# An antibody Fv against a PsiF repeat-containing protein

The starting design is an antibody Fv whose loops sit against a highly charged helical surface of a PsiF repeat-containing protein from Parahaliea.

Target: MRTPAWILVSLWVLQGQTAAAEDPDVKACQRLKNSMDRYEEKRRAGGSTAQMDRWKRARQEKKDEFDDRGCRHLRGQLK

Starting design: VH: QVQLQQPGAELVKPGASVRLSCKASGYTFTDYMLYWVRQRPGQGLQSIGGIVIGNLISNFNERFKTKATLTVDKSSSIAYLQLNSLTSEDSAVYYCTRLPRSSSGESEGYWGQGTLVTVSA VL: DIQMTQTTSSLSASLGDRVTISCRASQDIDGDLNWYQQKPDGTVKLLIYYTDNLQSGVSSRFSGSGSGTDYSLTIKNLEQEDIATYFCQQDYSFPLTFGGGTKLEIK

This is the structural model for those sequences.
Amino acid sequence: MRTPAWILVSLWVLQGQTAAAEDPDVKACQRLKNSMDRYEEKRRAGGSTAQMDRWKRARQEKKDEFDDRGCRHLRGQLK
Amino acid sequence: QVQLQQPGAELVKPGASVRLSCKASGYTFTDYMLYWVRQRPGQGLQSIGGIVIGNLISNFNERFKTKATLTVDKSSSIAYLQLNSLTSEDSAVYYCTRLPRSSSGESEGYWGQGTLVTVSA
Amino acid sequence: DIQMTQTTSSLSASLGDRVTISCRASQDIDGDLNWYQQKPDGTVKLLIYYTDNLQSGVSSRFSGSGSGTDYSLTIKNLEQEDIATYFCQQDYSFPLTFGGGTKLEIK
């Protein structure tokens, strides 16, 4: 009896997806980057002086956590 | 007052190792990253690497991964840069610096005065 | 690694002038750009962090601006004490990298 070809294909897909999905440092850094990007999008869209200052501060708070986790080293793995 | 105190000079022989110190005072040592930078004579600033003191996560410029080791003594607020297998190409001023942060109570960055390392037979 | 380029290595100006020093990153660094001053005796200090934040104790004659890949340091009302080399540095990704420096001289 021959092993079905779809079993081998499924194994490759699962290995690739599993490896990427199971790196918690990259996931944590990606969440922080996404939050920082969201605040920059708000600033580019514009707002009052007070809103702009709040979004700038919020972005920088996430940057401090990003730096503390060593995420600057992982930039090449982040979207 | 934030201070990063470094010894002024070290004279070492080729092939030896040296451990450079950076004593921090005037702030909460564990809240910041310390970073090491060198400057060879007549050259610009070259990044070595740094360490987030609070969690000891460290990162190196790849060029220095085998040349340098970073350690800390949290209880005395001293960071150390050890340099191995010294050659004349390692003769430089070595600075420690506290990188700026934006959300803490103090955002400011500070530099030590640097240690002049001279590698000479 | 992110390359930081300061195309002007040396700049001559007169007391009282306004000067602008430029810095370009090889990729978008999202405003994570610092400016440092190195005096002739080798002492280094932070002037501007994250594009446009003035370090405590630094004269308001210094200001920073820019976004994306292009950043500037401006010094107005140039004084004798401003004779130094100015470096930009990206704080975006490791390794942290510096520009080559711009030496400011008085005519």

All structures and binding effects here are computed, and only experiments could confirm them. Residues are numbered sequentially along each chain, not by an antibody scheme.

Heavy-chain CDR-H3 meets target Gln60, Glu61, Asp64 and Asp68, while CDR-H2 lies against Asp68, Arg69 and His73. Light-chain aspartates pair with target Lys56, Arg59, Lys63, Arg72 and Arg75.

## CDR-H2 and the target's acidic residues

Q: What does heavy-chain Ile57→Arg/Ser102→Pro with light-chain Asp30→Asn do?

A: Predicted affinity is higher, and this design becomes the baseline for the next step. Heavy-chain Arg57 adds a salt bridge to target Asp25, while Pro102 gives up hydrogen bonds but stays against target Gln60. Light-chain Asn30 loses a salt bridge to target Arg59, yet plausibly relieves repulsion from Asp37 and Glu40. No single swap can take the credit.

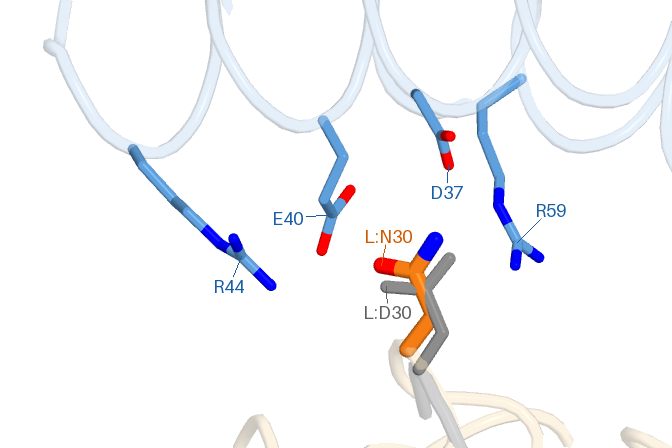
Light-chain Asp30→Asn is shown with the old side chain gray, the new one orange, and target Asp37, Glu40, Arg44 and Arg59 blue. Each close-up shows one of several predicted models, with close polar atoms joined by dashes; the description keeps to bonds found in a majority of the models.

Q: How does heavy-chain Met33→Arg/Val52→Asn fare?

A: The predicted effect is positive, and both swaps are kept. Heavy-chain Asn52 hydrogen-bonds to the backbone of target Asp67, whereas valine rested on Asp68. Heavy-chain Met33 only grazed target Arg72, and its replacement brings a like charge close. Nearby target aspartates may offset that repulsion.

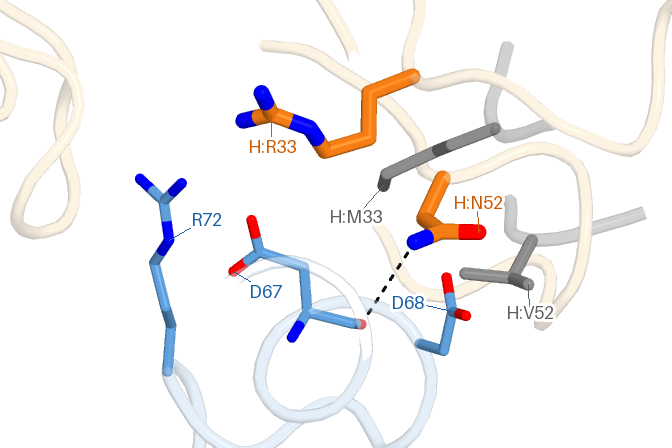
Heavy-chain Met33→Arg/Val52→Asn appears with target Asp67, Asp68 and Arg72.

## CDR-L3 and target Arg72

Q: What follows from light-chain Phe94→Gly?

A: Predicted affinity is higher, so glycine joins the baseline. The ring's packing against target Arg72 and His73 disappears, but glycine holds Arg72 through backbone hydrogen bonds. Heavy-chain Tyr35 gains a hydrogen bond to that arginine, and heavy-chain Arg33 pairs with target Asp68. Removing bulk may let these polar groups settle together.

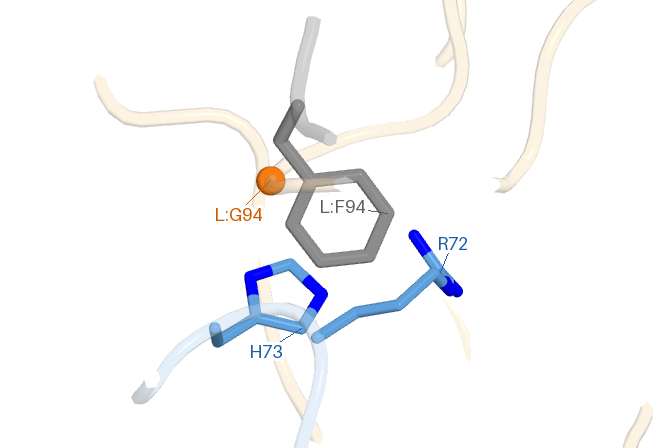
Light-chain Phe94→Gly is drawn with target Arg72 and His73.

Q: What about heavy-chain Tyr35→Val with light-chain Tyr92→Asp/Pro95→Ser?

A: The predicted effect is strongly negative, and the baseline stands. The pose shifts, heavy-chain position 35 loses its bond to target Arg72, and light-chain positions 92 and 95 let go of target Arg75 and His73, respectively. Any of these losses could contribute.

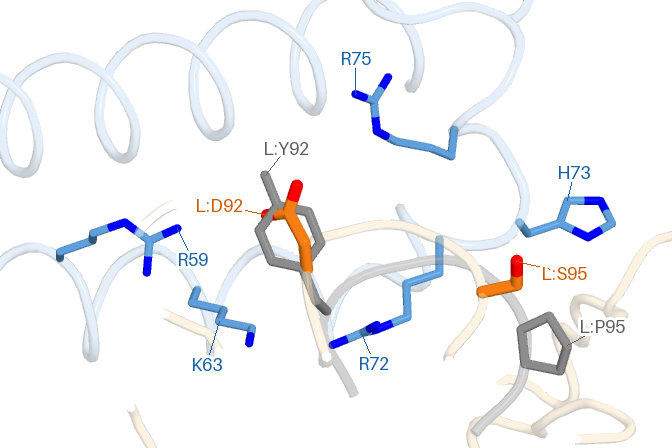
Light-chain Tyr92→Asp/Pro95→Ser appears with target Arg72, His73 and Arg75.

## CDR-H3 and the light-chain loops

Q: How does heavy-chain Ser103→Gly with light-chain Tyr50→Phe compare?

A: Predicted affinity is much lower, so neither is kept. Each swap removes a hydroxyl. In a shifted pose, heavy-chain Gly103 lacks serine's hydrogen bonds to target Asp64, and the light-chain ring moves from target Gln60 to Arg43, Lys56 and Arg59.

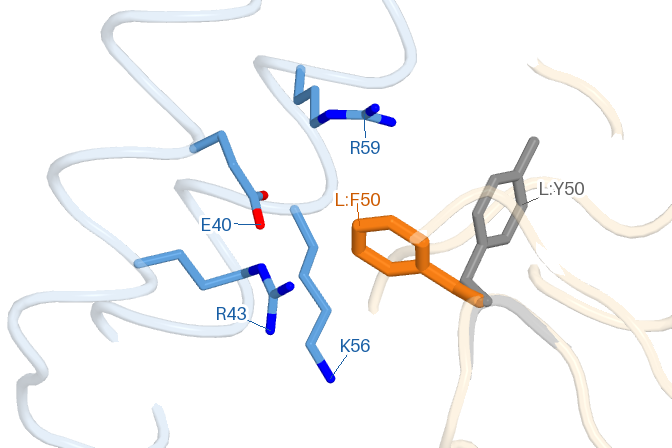
Light-chain Tyr50→Phe is shown with target Arg43, Lys56 and Arg59, the old binder overlaid on the new pose.

Q: What happens with heavy-chain Pro102→Thr and light-chain Asn30→Asp?

A: This step has a negative predicted effect and is dropped. Threonine adds hydrogen bonds to target Gln60 and Asp64. Aspartate regains the salt bridge to target Arg59 but faces Glu40 with a like charge instead of a hydrogen bond. That repulsion, or losing proline's rigidity, may outweigh the gains.

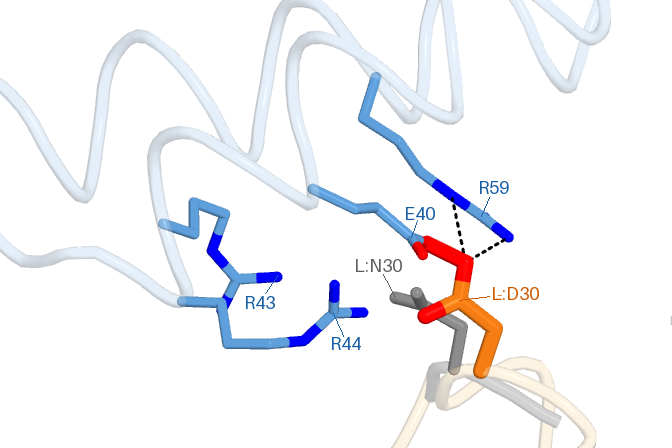
Light-chain Asn30→Asp appears with target Glu40, Arg43, Arg44 and Arg59.

Q: Where does heavy-chain Pro102→Ser with light-chain Tyr92→Leu/Ser93→Gly lead?

A: It gives much lower predicted affinity, leaving the baseline in place. Heavy-chain Ser102 hydrogen-bonds to target Gln60, but the pose moves and light-chain Leu92 lacks tyrosine's hold on target Arg75. Light-chain position 93 makes little contact either way.

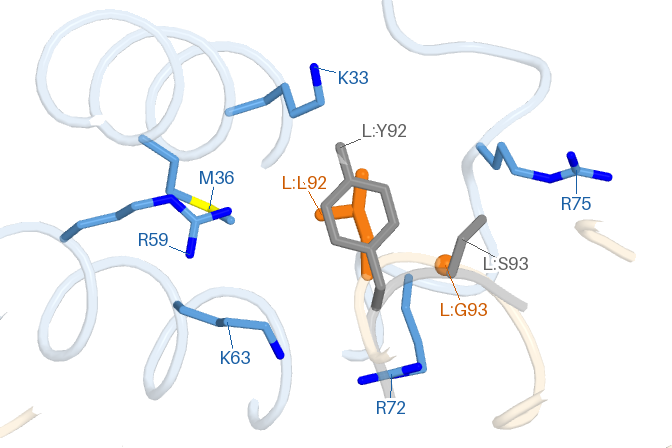
Light-chain Tyr92→Leu/Ser93→Gly is drawn with target Lys33, Met36, Arg72 and Arg75.

Q: What does light-chain Ser93→Asp do alone?

A: Predicted affinity is lower, so serine stays. Aspartate turns a glancing contact with target Arg75 into a salt bridge, but heavy-chain Tyr35 and Asn52 lose their hydrogen bonds to target Arg72 and Asp68. The local gain seems to carry a cost elsewhere.

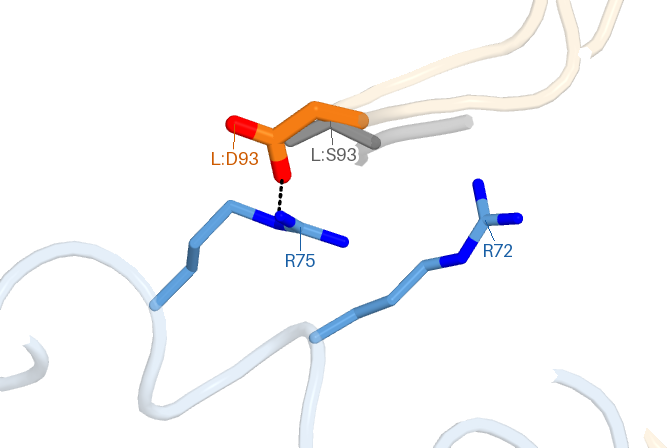
Light-chain Ser93→Asp appears with target Arg72 and Arg75.

Q: How does light-chain Asp32→Ile/Asp91→Ser turn out?

A: The predicted effect is strongly negative, and both aspartates stay. In the baseline, both pair with target Lys63, and light-chain Asp32 also pairs with target Arg59. The variant cannot be placed reliably, so its contacts are unknown, but removing both charges probably takes away an anchor.

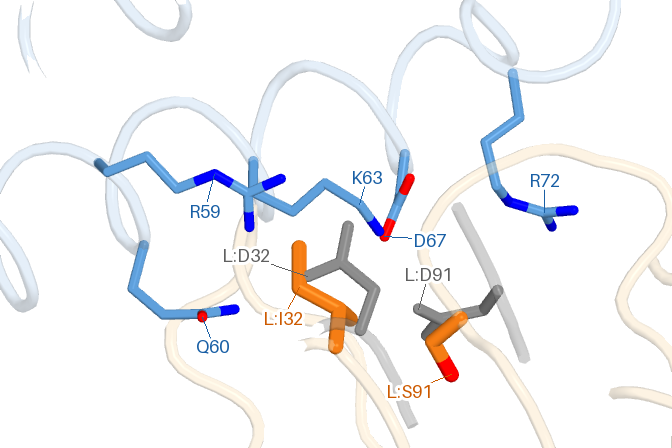
Light-chain Asp32→Ile/Asp91→Ser is overlaid on the earlier pose, with target Arg59, Lys63, Asp67 and Arg72.

Q: What if heavy-chain Asn52→Val/Arg57→Ile/Pro102→Ser restores those starting residues?

A: Predicted affinity comes out lower, and the baseline holds. The binder repositions, losing the hydrogen bond to target Asp68's backbone and the salt bridge to Asp25. Isoleucine's packing on target Gly70 and serine's bonds to Asp64 apparently do not compensate.

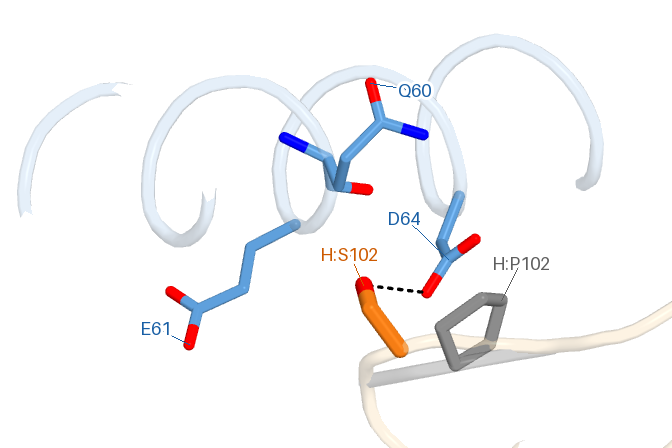
Heavy-chain Pro102→Ser is shown with target Gln60, Glu61 and Asp64.

## Target Arg75 and Lys56

Q: What is the effect of light-chain Tyr92→Ile?

A: Predicted affinity is far lower, so tyrosine remains. Isoleucine still lies against target Arg75, but the hydrogen bonds vanish and the pose shifts. This isolated swap suggests that hydrophobic contact alone cannot replace tyrosine's combination of ring and hydrogen bonding.

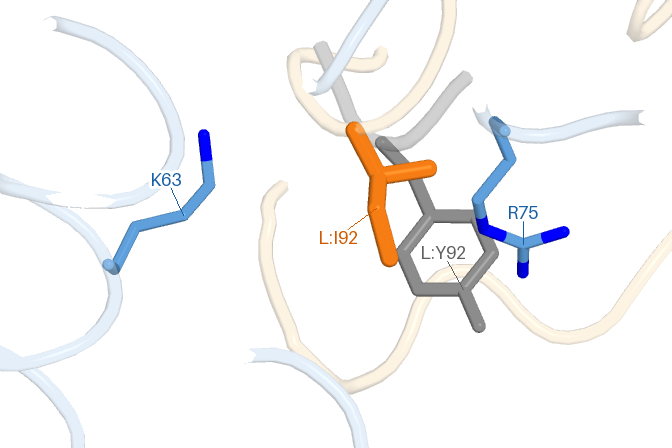
Light-chain Tyr92→Ile appears with target Lys63 and Arg75, the old binder overlaid on the new pose.

Q: And light-chain Asp52→Tyr?

A: A large negative predicted effect rules it out. The salt bridge to target Lys56 gives way to packing against Arg43, and heavy-chain Tyr35 loses its bond to target Arg72. A carboxylate facing that lysine appears more useful than added bulk.

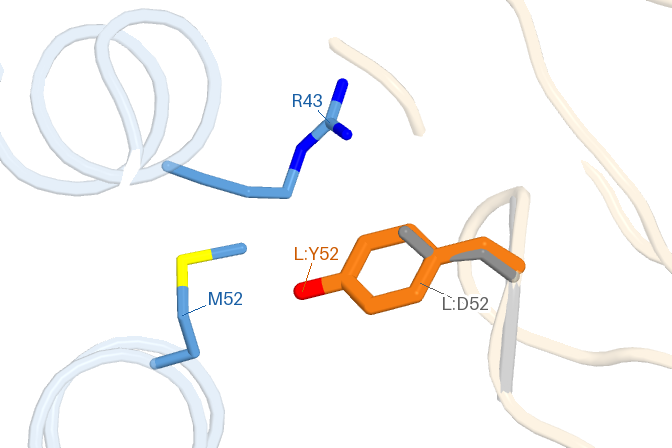
Light-chain Asp52→Tyr is drawn with target Arg43 and Met52, the old binder overlaid on the new pose.

Q: How does light-chain Ser93→Gly fare alone?

A: Predicted affinity is lower, and the swap is dropped. Both residues merely brush target Arg72 and Arg75, so local contacts do not explain the result. Added loop flexibility might underlie the accompanying rearrangement of heavy-chain contacts.

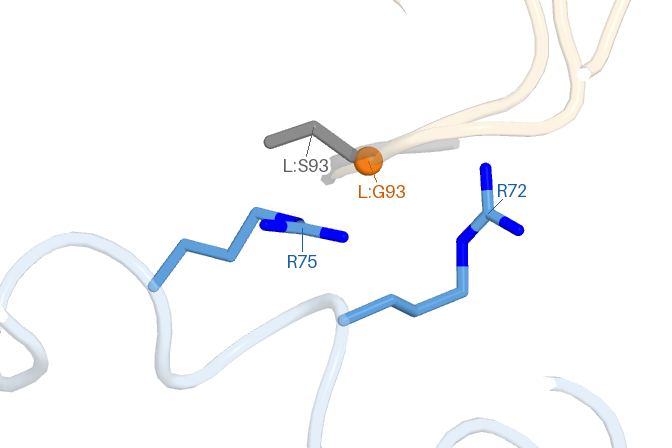
Light-chain Ser93→Gly appears with target Arg72 and Arg75.

## CDR-H2 and CDR-L3 around target His73

Q: What comes of heavy-chain Arg57→Lys with light-chain Pro95→Thr?

A: The predicted effect is negative, and neither carries forward. Lysine preserves the salt bridge to target Asp25, while threonine scarcely reaches His73, where proline packed. Heavy-chain Arg33 also loses its pairing with target Asp68. The two swaps' contributions cannot be separated.

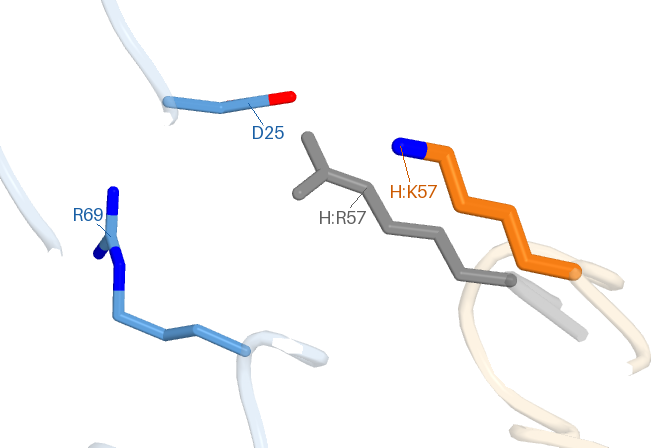
Heavy-chain Arg57→Lys is shown with target Asp25 and Arg69.

Q: What does light-chain Tyr92→Arg/Gly94→Asp do?

A: It lowers predicted affinity, so the baseline is unchanged. In a shifted pose, the new arginine pairs with target Glu40 and the aspartate with target Arg72. However, that arginine also approaches target Arg59, while tyrosine's bonds to target Arg75 and glycine's backbone bonds to Arg72 are gone.

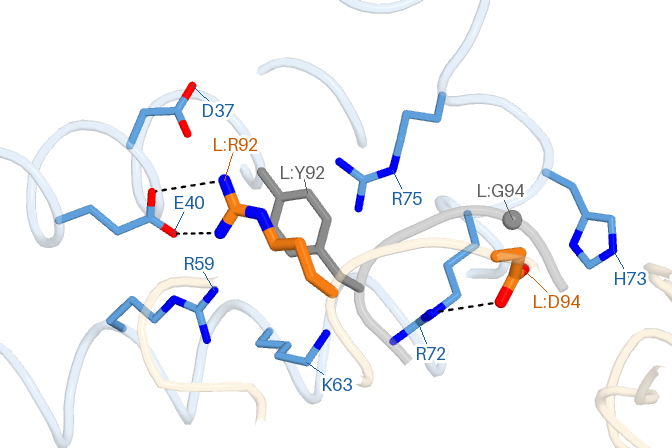
Light-chain Tyr92→Arg/Gly94→Asp appears with target Glu40, Arg59, Arg72 and Arg75.

Q: How does heavy-chain Asn52→Arg combine with light-chain Ser93→Asp?

A: Predicted affinity is much lower, and the pair is discarded. Aspartate again pairs with target Arg75, while arginine rests on target Asp68 without asparagine's hydrogen bond to its backbone. Because the light-chain swap alone costs less, the long arginine probably adds to the penalty.

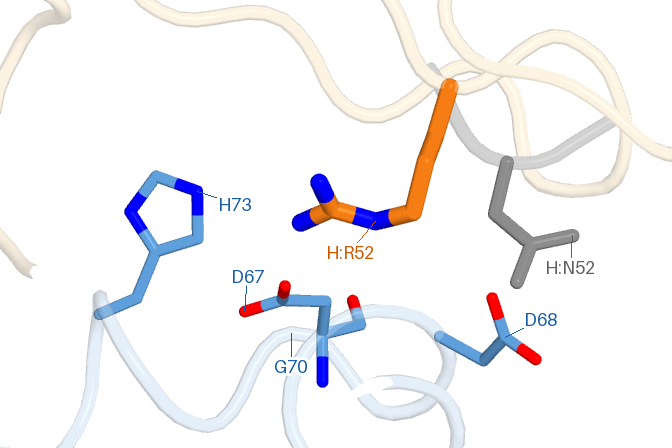
Heavy-chain Asn52→Arg is drawn with target Asp67, Asp68, Gly70 and His73.

## The whole interface

The best design is the baseline reached at the third step, with far higher predicted affinity than the start. It carries heavy-chain Met33→Arg/Val52→Asn/Ile57→Arg/Ser102→Pro and light-chain Asp30→Asn/Phe94→Gly.

Final design: VH: QVQLQQPGAELVKPGASVRLSCKASGYTFTDYRLYWVRQRPGQGLQSIGGINIGNLRSNFNERFKTKATLTVDKSSSIAYLQLNSLTSEDSAVYYCTRLPRPSSGESEGYWGQGTLVTVSA VL: DIQMTQTTSSLSASLGDRVTISCRASQDINGDLNWYQQKPDGTVKLLIYYTDNLQSGVSSRFSGSGSGTDYSLTIKNLEQEDIATYFCQQDYSGPLTFGGGTKLEIK

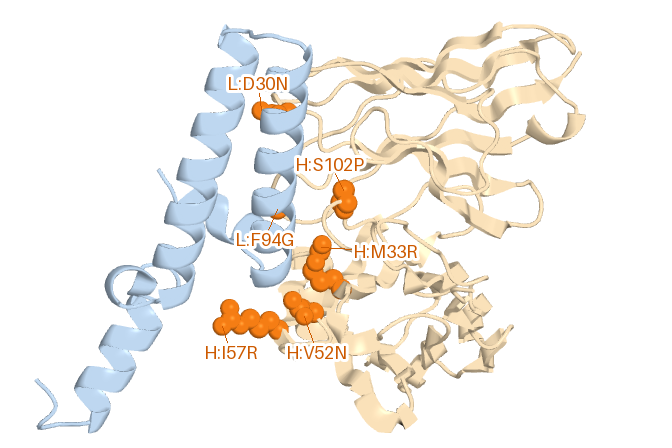
The final complex shows the target in pale blue and the binder in pale orange, with side chains changed from the start as orange spheres.

On the light chain, the predictions favor aspartates at 32, 52 and 91 facing target Lys56, Arg59 and Lys63, and tyrosine at 92 against target Arg75. They also favor serine at 93 and glycine at 94, whose backbone holds target Arg72. Neutral Asn30 beside target Glu40 and Pro95 against target His73 have support only from combined swaps, as do Asp32 and Asp91.

On the heavy chain, where all evidence comes from combined swaps, the favored set is Arg33 and Asn52 at target Asp68, Tyr35 at target Arg72, Arg57 at target Asp25, Pro102 at target Gln60 and Ser103 at target Asp64. Heavy-chain Arg101 also pairs with target Asp68 but is never varied.

The predictions argue against removing the light chain's acidic anchors, replacing its Tyr92, or putting bulky side chains at light-chain 94 or position 52 of either chain. They also disfavor adding a salt bridge at the expense of the hydrogen bonds around target Asp68, Arg72 and Arg75.